Replacing residues in an antibody Fv against DsbC

The target is the thiol:disulfide interchange protein DsbC from Enterobacteriaceae.

Target sequence, whose residues are written without a prefix: MKKGFMLFTLLAAFSGFAQADDAAIQQTLAKMGIKSSDIQPAPVAGMKTVLTNSGVLYITDDGKHIIQGPMYDVSGTAPVNVTNKMLLKQFECA

Starting Fv, with heavy (H:) and light (L:) chains each numbered sequentially: VH: EVKLVESGGGLVKPGGSLKLSCAASGFTISSYDMSWVRQTADKRLEWVASITDYGIINYSGSVKGRFTISRDIARNILYLQMSSLRSEDTAMYYCARGSPSYPAFAYWGQGTLVTVSA VL: DVVVTQTPLSLPVSLGDQASISCRSSQSFEGLPLLENVEWYLQKPGQSPKLLIYKVSNRHSGVPDRFSGSGSGTDFTLKISRVEAEDLGVYYCFQFFMGLRTFGGGTKLEIK

Here is the predicted structure of the unmutated complex.
């Protein structure tokens, strides 16, 4: 009983966090009528990249904010359009 | 080929219940948004209920608490359990499938008629 | 609640005419393209509705290019550049806005 309780508690905690993020985003997609081919990490912590056939958007992990537009990585010597990288990846999977 | 065949309609008294079925073929219902849409005698269309491919369910305000949408994925059947039926629920009930890329009602069945009358 | 007003209720035409149908909403989409789920459907007599246009202006597969959709915010339009006999029937606009799904009241396209 003691061993099973501790092991079960740890597994539930991991599953809970992962499911909560996906569930919140999925609720927002359903509410807004957005179909997605893929949900993947964003370049910025606290959000996800949502790939659609009409473009790329970003959504916060709690599902409460949506951003539509290009995102640029400016940490190097030249800007990199990371939204275009997501679109190119979508075409490679097609 | 995509096919949607509704059944289970009929004549029922107010306060009664019916369960509608939509047999789907040519695709797997768990991979698409599935919906019920009804058409009244005056030809108005009204969305009734939807379930997304990932299982999120929504109801119109007019049926919430009285109707239940569900799926049998193994048999590839969409259901609408209707309870506490009212005369204003009289309509042709259509099953509709979404598109992979957008939420629109891309494919429709032939409909099944529900008549609620004293 | 969202109110969707479709005009006209009846649109008599001659074959070859241009036709225009209006759809107005009590709520604005705020100009975000991925949020503008505006659709148009045609129902011919004795048939189920069929999708013509999705996301304001995109033609569904197999829909002729004489059908075009346009608009933004609260005002949306379906145009048919040259009406053919197969285009006759009842047209419905549809809006999906913040979880609310609303059909317009329909427009009957019929011969004069």
């Amino acid at each position: 009983m003691k061993k099973g309780f501790m092991l079960f508690t740890l597994l539930a905690a991991f599953s809970g966090f992962a499911q909560a993020d996906d569930a919140a985003i999925q609720q927002t997609l359903a509410k807004m009528g957005i179909k997605s081919s893929d949900i993947q990490p964003a370049p910025v912590a606290g959000m996800k990249t949502v790939l659609t056939n009409s473009g790329v958007l970003y959504i916060t992990d709690d599902g409460k904010h949506i951003i539509q537009g290009p995102m640029y990585d400016v940490s190097g010597t030249a800007p990199v359009n990371v939204t275009n990288k997501m679109l190119l990846k979508q075409f490679e999977c097609a | 080929e995509v096919k949607l065949v509704e059944s289970g309609g009929g004549l029922v008294k107010p306060g009664g219940s019916l369960k509608l079925s939509c047999a789907a073929s040519g695709f797997t219902i768990s991979s698409y948004d599935m919906s019920w849409v009804r058409q009244t005698a005056d030809k108005r269309l009204e969305w009734v209920a939807s379930i997304t491919d990932y299982g999120i369910i929504n109801y119109s305000g007019s049926v919430k608490g009285r109707f239940t949408i569900s799926r049998d994925i193994a048999r590839n059947i969409l259901y609408l359990q209707m309870s506490s039926l009212r005369s204003e629920d009289t309509a042709m009930y259509y099953c509709a499938r979404g598109s992979p890329s957008y939420p629109a009602f891309a494919y429709w069945g032939q409909g099944t008629l529900v008549t609620v009358s004293a | 609640d969202v109110v969707v007003t479709q005009t006209p209720l009846s649109l008599p035409v001659s074959l070859g005419d241009q036709a225009s149908i209006s759809c107005r909403s009590s709520q604005s989409f705020e100009g975000l393209p991925l949020l503008e789920n505006v659709e148009w459907y045609l129902q011919k007599p004795g048939q189920s509705p069929k999708l013509l246009i999705y996301k304001v202006s995109n033609r569904h597969s197999g829909v002729p290019d004489r059908f075009s959709g346009s608009g933004s915010g609260t005002d949306f339009t379906l145009k048919i550049s040259r009406v053919e006999a197969e285009d006759l029937g009842v047209y419905y606009c549809f809006q999906f806005f913040m979880g609310l799904r609303t059909f317009g009241g329909g427009t009957k396209l019929e011969i004069k």

Every structure and binding outcome here is a prediction from a modeled interface, and none is measured.

The first variant is H:Y54K + L:L34N + L:L35W. In the starting parent, H:Y54 lies against Q26 and hydrogen-bonds to its backbone, L:L34 touches L57 and Q68, and L:L35 touches M32. Predicted affinity rises, and this variant becomes the parent. L:W35 spreads across I34, T52, S54, G55, L57 and Q68, while L:N34 only grazes S54 and H:K54 stays on Q26 without the hydrogen bond. Nearby, L:L32 picks up M32 and the L:P33 backbone bonds to Q68. The broad indole ring plausibly drives the gain, though the replacements are not tested separately.

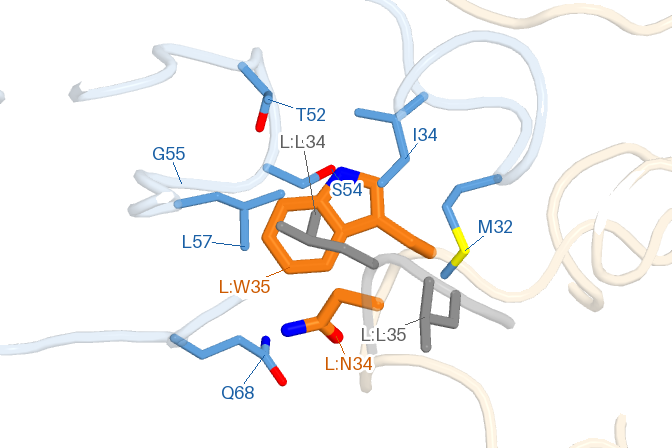
L:L35W and L:L34N, old side chains gray and new ones orange, with target residues including M32, I34, L57 and Q68 in blue. Throughout, dashed lines are the polar contacts of just the one model drawn; the text follows the consensus of the predictions, so the two can differ.

In L:W35M + L:F96R + L:G99R, the tryptophan changes along with L:F96, which rests on K31 and G33, and L:G99, whose backbone bonds to that of K31. Predicted binding is weaker, so the parent stays. Methionine keeps only S54 and L57, and both arginines merely brush the target. New hydrogen bonds elsewhere, to N53 and K31, apparently cannot offset the lost packing.

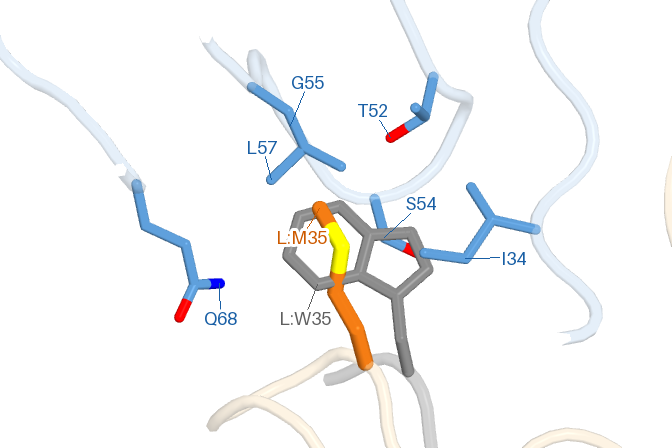
L:W35M beside target I34, T52, S54, L57 and Q68.

Next comes H:T52S + H:I56P. H:T52 lightly touches A30, and H:I56 covers Q26, Q27 and A30 on a target helix. The pair is predicted to be very damaging, and no reliable bound arrangement emerges. Proline may both remove isoleucine's hydrophobic cover and distort the loop, though the serine could contribute.

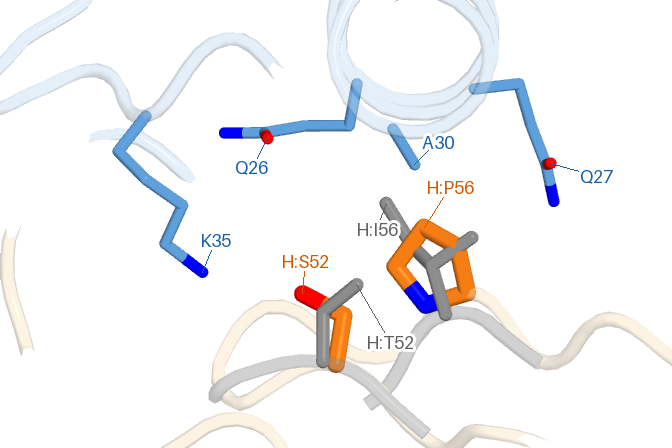
H:I56P and H:T52S near target Q26, Q27 and A30.

H:G55S + L:L32F alters a glycine with no lasting target contact and a leucine that touches M32, L57 and I66. Predicted affinity is about unchanged, and the parent is kept. H:S55 stays off the target, while L:F32 holds M32 and I66 and trades L57 for I34 and Q68. This largely hydrophobic patch seems to accept either side chain.

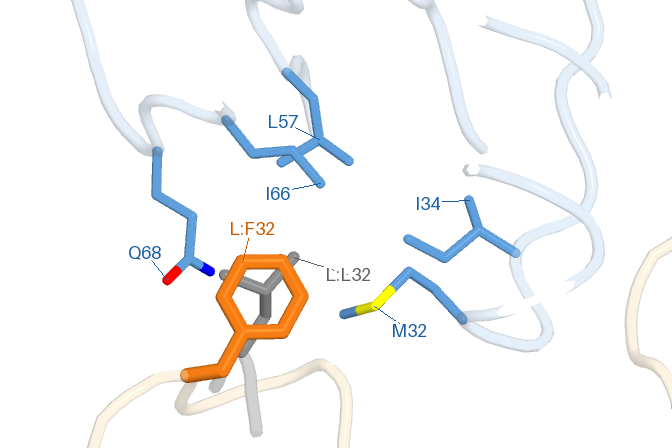
L:L32F among target M32, I34, L57, I66 and Q68.

With H:P103T + L:E36Q, the old proline rests on G33 and the old glutamate has no regular target partner. The combination is predicted to be tolerated, without gain, and is not carried forward. H:T103 skims G33, I34 and K35, and L:Q36 remains out of contact. Several light touches may roughly replace a firmer one.

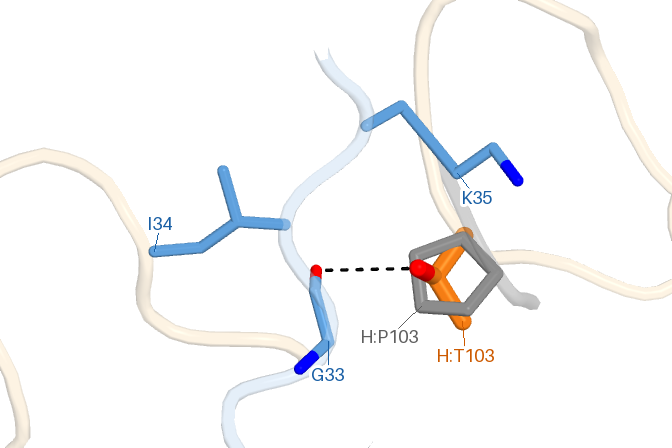
H:P103T beside target G33, I34 and K35.

L:W35L + L:E36S replaces the same glutamate and the tryptophan spanning the patch around I34 and L57. It is expected to hurt and is dropped. Leucine reaches I34, S54 and L57 but gives up T52, G55 and Q68, and serine adds no contact. Hydrophobicity alone is probably insufficient without the ring's breadth.

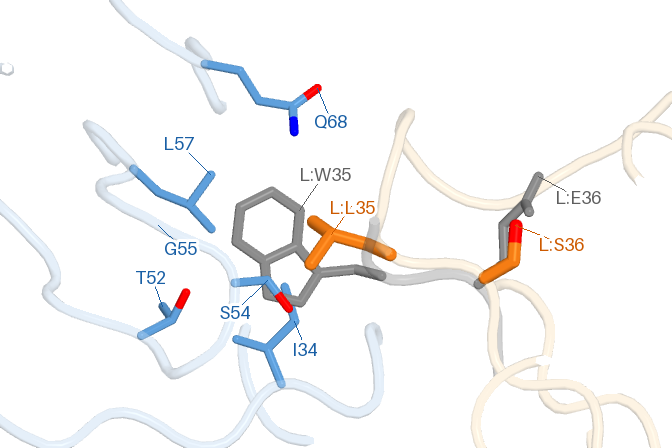
L:W35L and L:E36S with target I34, T52, S54, G55, L57 and Q68.

In H:S101M + L:G99R, the outgoing serine grazes K35 and N53, and the glycine makes its backbone bond with K31. Predicted affinity falls, and the parent stands. H:M101 settles against N53 and L:R101 gains a bond to the A30 backbone, but L:R99 makes no stable contact and L:F96 loses K31. A bulky, positive arginine may fit poorly where the loop approaches this target lysine.

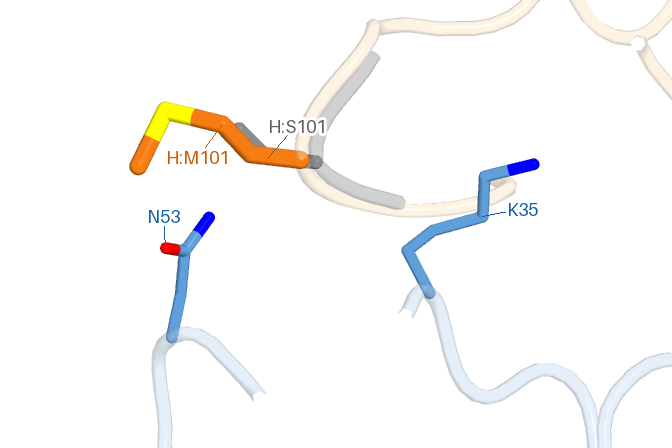
H:S101M near target K35 and N53.

H:P100Y + L:W35L changes a proline that brushes K35 and, again, the broadly contacting tryptophan. Predicted binding is weaker than the parent's. Tyrosine finds no lasting partner, and leucine again covers only I34, S54 and L57. A loss recurring with different companion replacements points toward L:W35L as the cause.

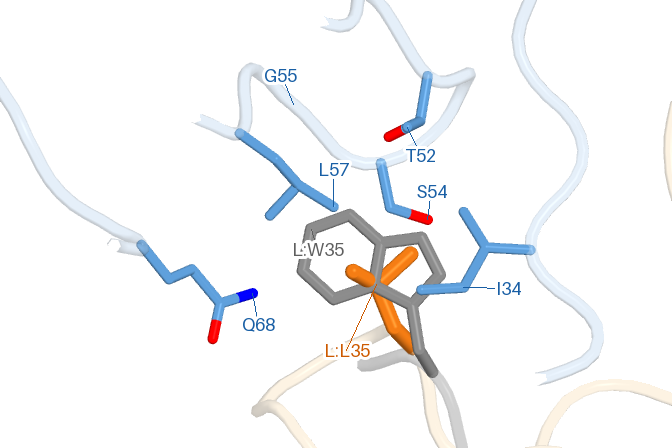
L:W35L against target I34, S54, G55, L57 and Q68.

The variant H:S99D + H:Y102I + L:M98Q changes heavy-chain residues at the edge of K35 and a methionine lying against K31 and M32. Predicted affinity falls sharply. The model cannot place this Fv reliably, so contacts do not explain the loss. Reduced hydrophobic contact at M32 or a reshaped heavy-chain loop are both possible.

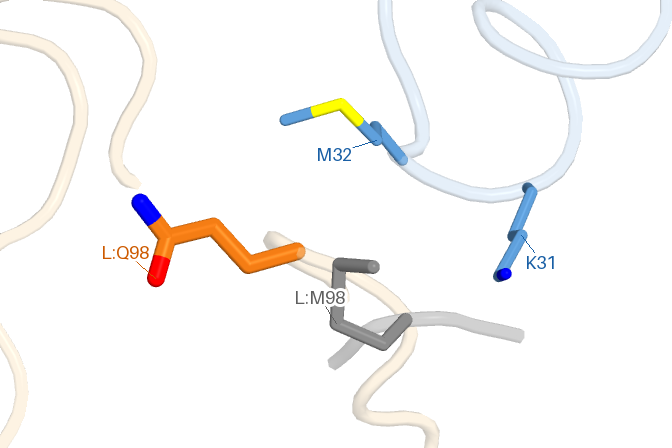
L:M98Q beside target K31 and M32.

H:T52N + H:D53M + L:L32M + L:F96H spans both chains. In the parent, H:T52 grazes A30, H:D53 forms a salt bridge with K35, L:L32 touches M32, L57 and I66, and L:F96 covers K31 and G33. The set is expected to hurt badly and yields no dependable complex. Losing a negative charge beside K35 is a plausible cause, but it is not isolated.

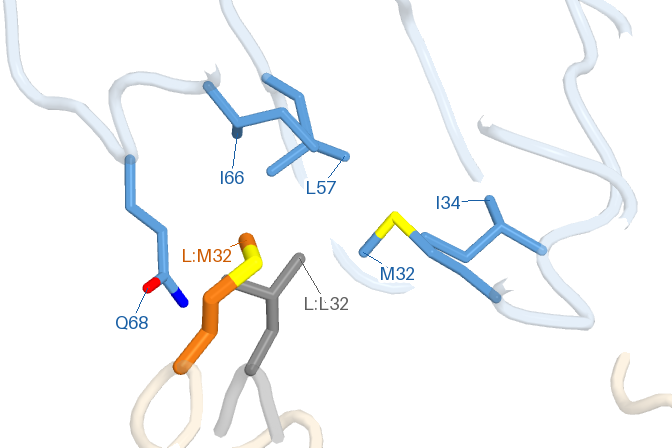
L:L32M among target M32, I34, L57 and I66.

In H:N58Q + L:L100K, neither original residue contacts the target consistently. The pair is predicted to be advantageous and becomes the new parent. H:Q58 hydrogen-bonds to the backbone of A30, while L:K100 stays out of contact. Glutamine's extra methylene probably brings its amide within reach, although an indirect effect of the lysine cannot be excluded.

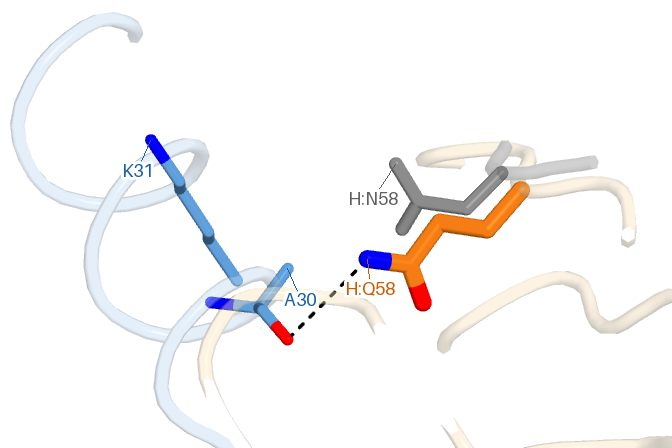
H:N58Q near target A30 and K31.

Next is H:T52V + H:I56Q + L:P33H + L:W35Q. The old heavy-chain residues face the helix around A30, the L:P33 backbone bonds to Q68, and L:W35 covers its usual patch. Predicted binding is much weaker, and the parent stays. H:V52 and H:Q56 both contact the helix and L:H33 keeps the backbone bond, but L:Q35 only skims I34 and S54. Other binder residues lose contacts with M32, G33 and I66, suggesting that tryptophan also helps seat its surroundings.

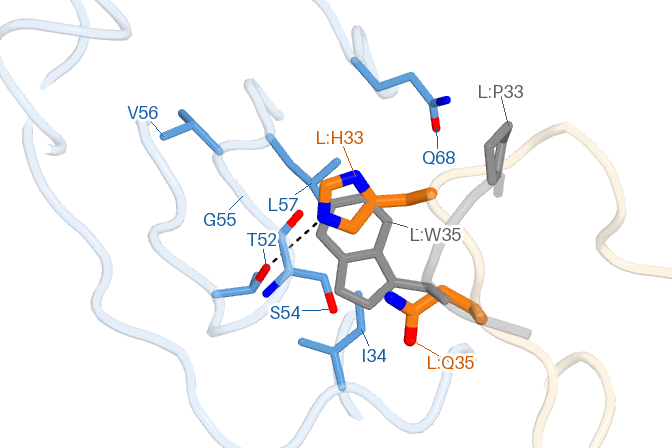
L:W35Q and L:P33H with target I34, S54, L57 and Q68.

H:D33Y + H:D53Q + L:F96D replaces both aspartates that pair with K35 and the phenylalanine over K31 and G33. Predicted affinity falls steeply, with no credible binding geometry. Stripping K35 of its charge partners is a likely reason, perhaps compounded by putting a carboxylate where an aromatic ring lay.

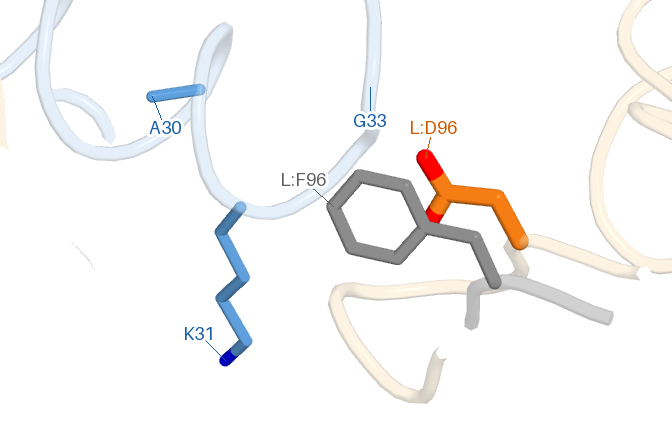
L:F96D beside target A30, K31 and G33.

In H:I29L + L:L32F, the old isoleucine has no regular target contact, and the leucine touches M32, L57 and I66. Predicted binding is about the same, so the parent is retained. H:L29 adds no contact, and L:F32 again exchanges L57 for I34 and Q68, apparently an even trade.

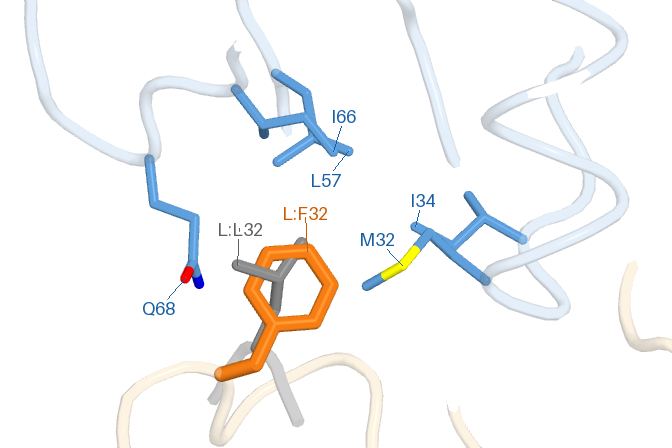
L:L32F with target M32, I34, L57, I66 and Q68.

H:P103T + L:L32F + L:P33E + L:E36Q changes the proline on G33, the leucine on M32, L57 and I66, the proline whose backbone bonds to Q68, and a noncontacting glutamate. Predicted binding is stronger, making this the parent. H:T103 rests on G33 and K35, and L:F32 on M32 and I66. Neither L:E33 nor L:Q36 holds the target, but the L:G31 backbone now bonds to Q68 and the H:S101 backbone to N53. L:W35 loses its packing with T52 and Q68, though it hydrogen-bonds to T52.

Only L:P33E is absent from the earlier neutral variants. Removing that proline may let the loop settle differently, but the gain could also require the combination.

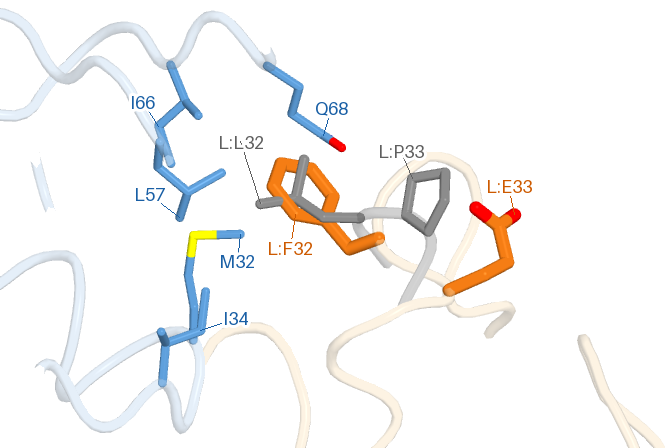
L:L32F and L:P33E near target M32, I66 and Q68.

The variant H:D33E + H:Y102H + L:W35V + L:F96Y alters a salt bridge and a light touch at K35, the tryptophan's broad contact, and the ring over K31 and G33. It is predicted to be severely damaging, and no trustworthy complex results. Valine's small size is a reasonable suspect, but the more conservative replacements cannot be cleared.

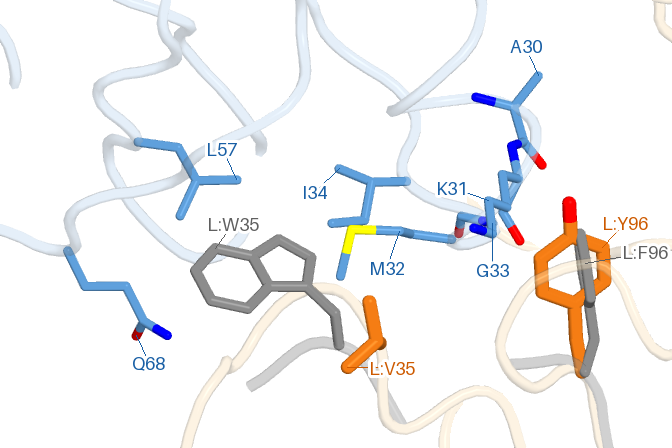
L:W35V and L:F96Y, overlaid on the parent's pose, with target K31, G33, I34 and L57.

In L:F32I + L:W35N, the old phenylalanine touches M32 and I66, and the tryptophan engages I34, T52, S54, G55 and L57. Predicted affinity falls far below the parent's. L:I32 contacts M32 and L57, but L:N35 loses hold of the target, and hydrogen bonds from L:G31, L:N34 and L:N37 disappear. A small polar side chain at L:35 seems unable to anchor this loop.

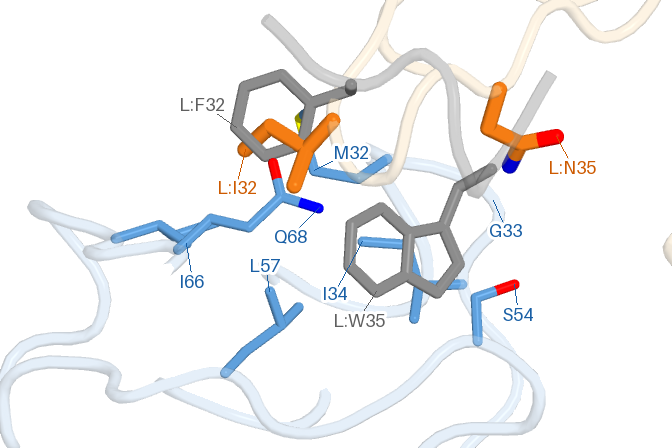
L:W35N and L:F32I with target M32, I34, S54, L57 and I66.

H:I56L + H:Q58D + L:N37L + L:F96E replaces the isoleucine on the target helix, the amides bonded to the backbones of A30 and G33, and the ring on K31 and G33. It is expected to hurt greatly, and the model finds no reliable placement. Neither aspartate nor leucine can ordinarily donate a side-chain hydrogen bond, which may matter alongside the lost ring.

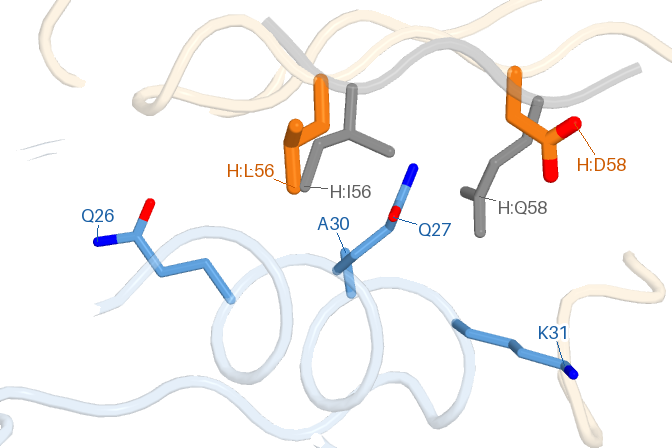
H:I56L and H:Q58D near target Q26, Q27, A30 and K31.

The best design is therefore the standing parent, carrying H:Y54K + H:N58Q + H:P103T + L:L32F + L:P33E + L:L34N + L:L35W + L:E36Q + L:L100K. Its predicted binding is far stronger than that of the starting Fv, with moderate confidence in the modeled interface.

Final sequence: VH: EVKLVESGGGLVKPGGSLKLSCAASGFTISSYDMSWVRQTADKRLEWVASITDKGIIQYSGSVKGRFTISRDIARNILYLQMSSLRSEDTAMYYCARGSPSYTAFAYWGQGTLVTVSA VL: DVVVTQTPLSLPVSLGDQASISCRSSQSFEGFENWQNVEWYLQKPGQSPKLLIYKVSNRHSGVPDRFSGSGSGTDFTLKISRVEAEDLGVYYCFQFFMGKRTFGGGTKLEIK

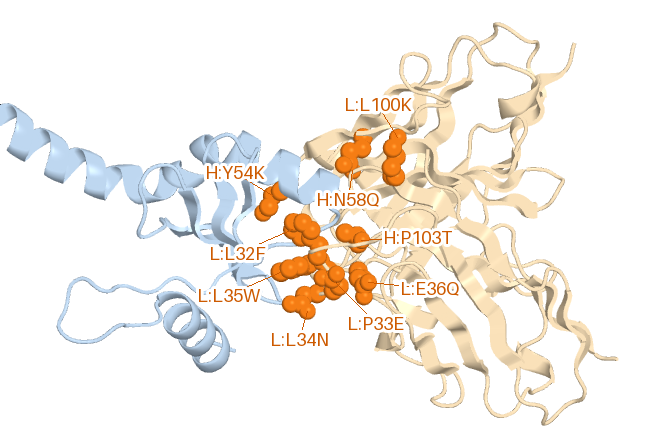
The final complex, with the target pale blue, the binder pale orange and side chains that differ from the start as orange spheres.

The predictions most clearly favor tryptophan at L:35, lying across target I34, S54, G55 and L57. Every variant that puts a smaller aliphatic or polar residue there has weaker predicted binding, although each also carries other replacements. Beside it, the M32 and I66 patch suits a hydrophobic residue at L:32, either leucine or phenylalanine.

With less direct support, the predictions favor aspartates at H:33 and H:53 for target K35, isoleucine at H:56 against the helix, phenylalanine at L:96 over K31 and G33, and methionine at L:98 by M32. The exposed target backbone is met by glutamine at H:58, asparagine at L:37 and the main chain of L:M98 and L:G99, while H:103 accepts proline or threonine. The changes to avoid, as far as these combined replacements show, are shrinking L:W35, neutralizing the partners of K35, placing proline at H:56, and introducing charge at L:96 or arginine at L:99.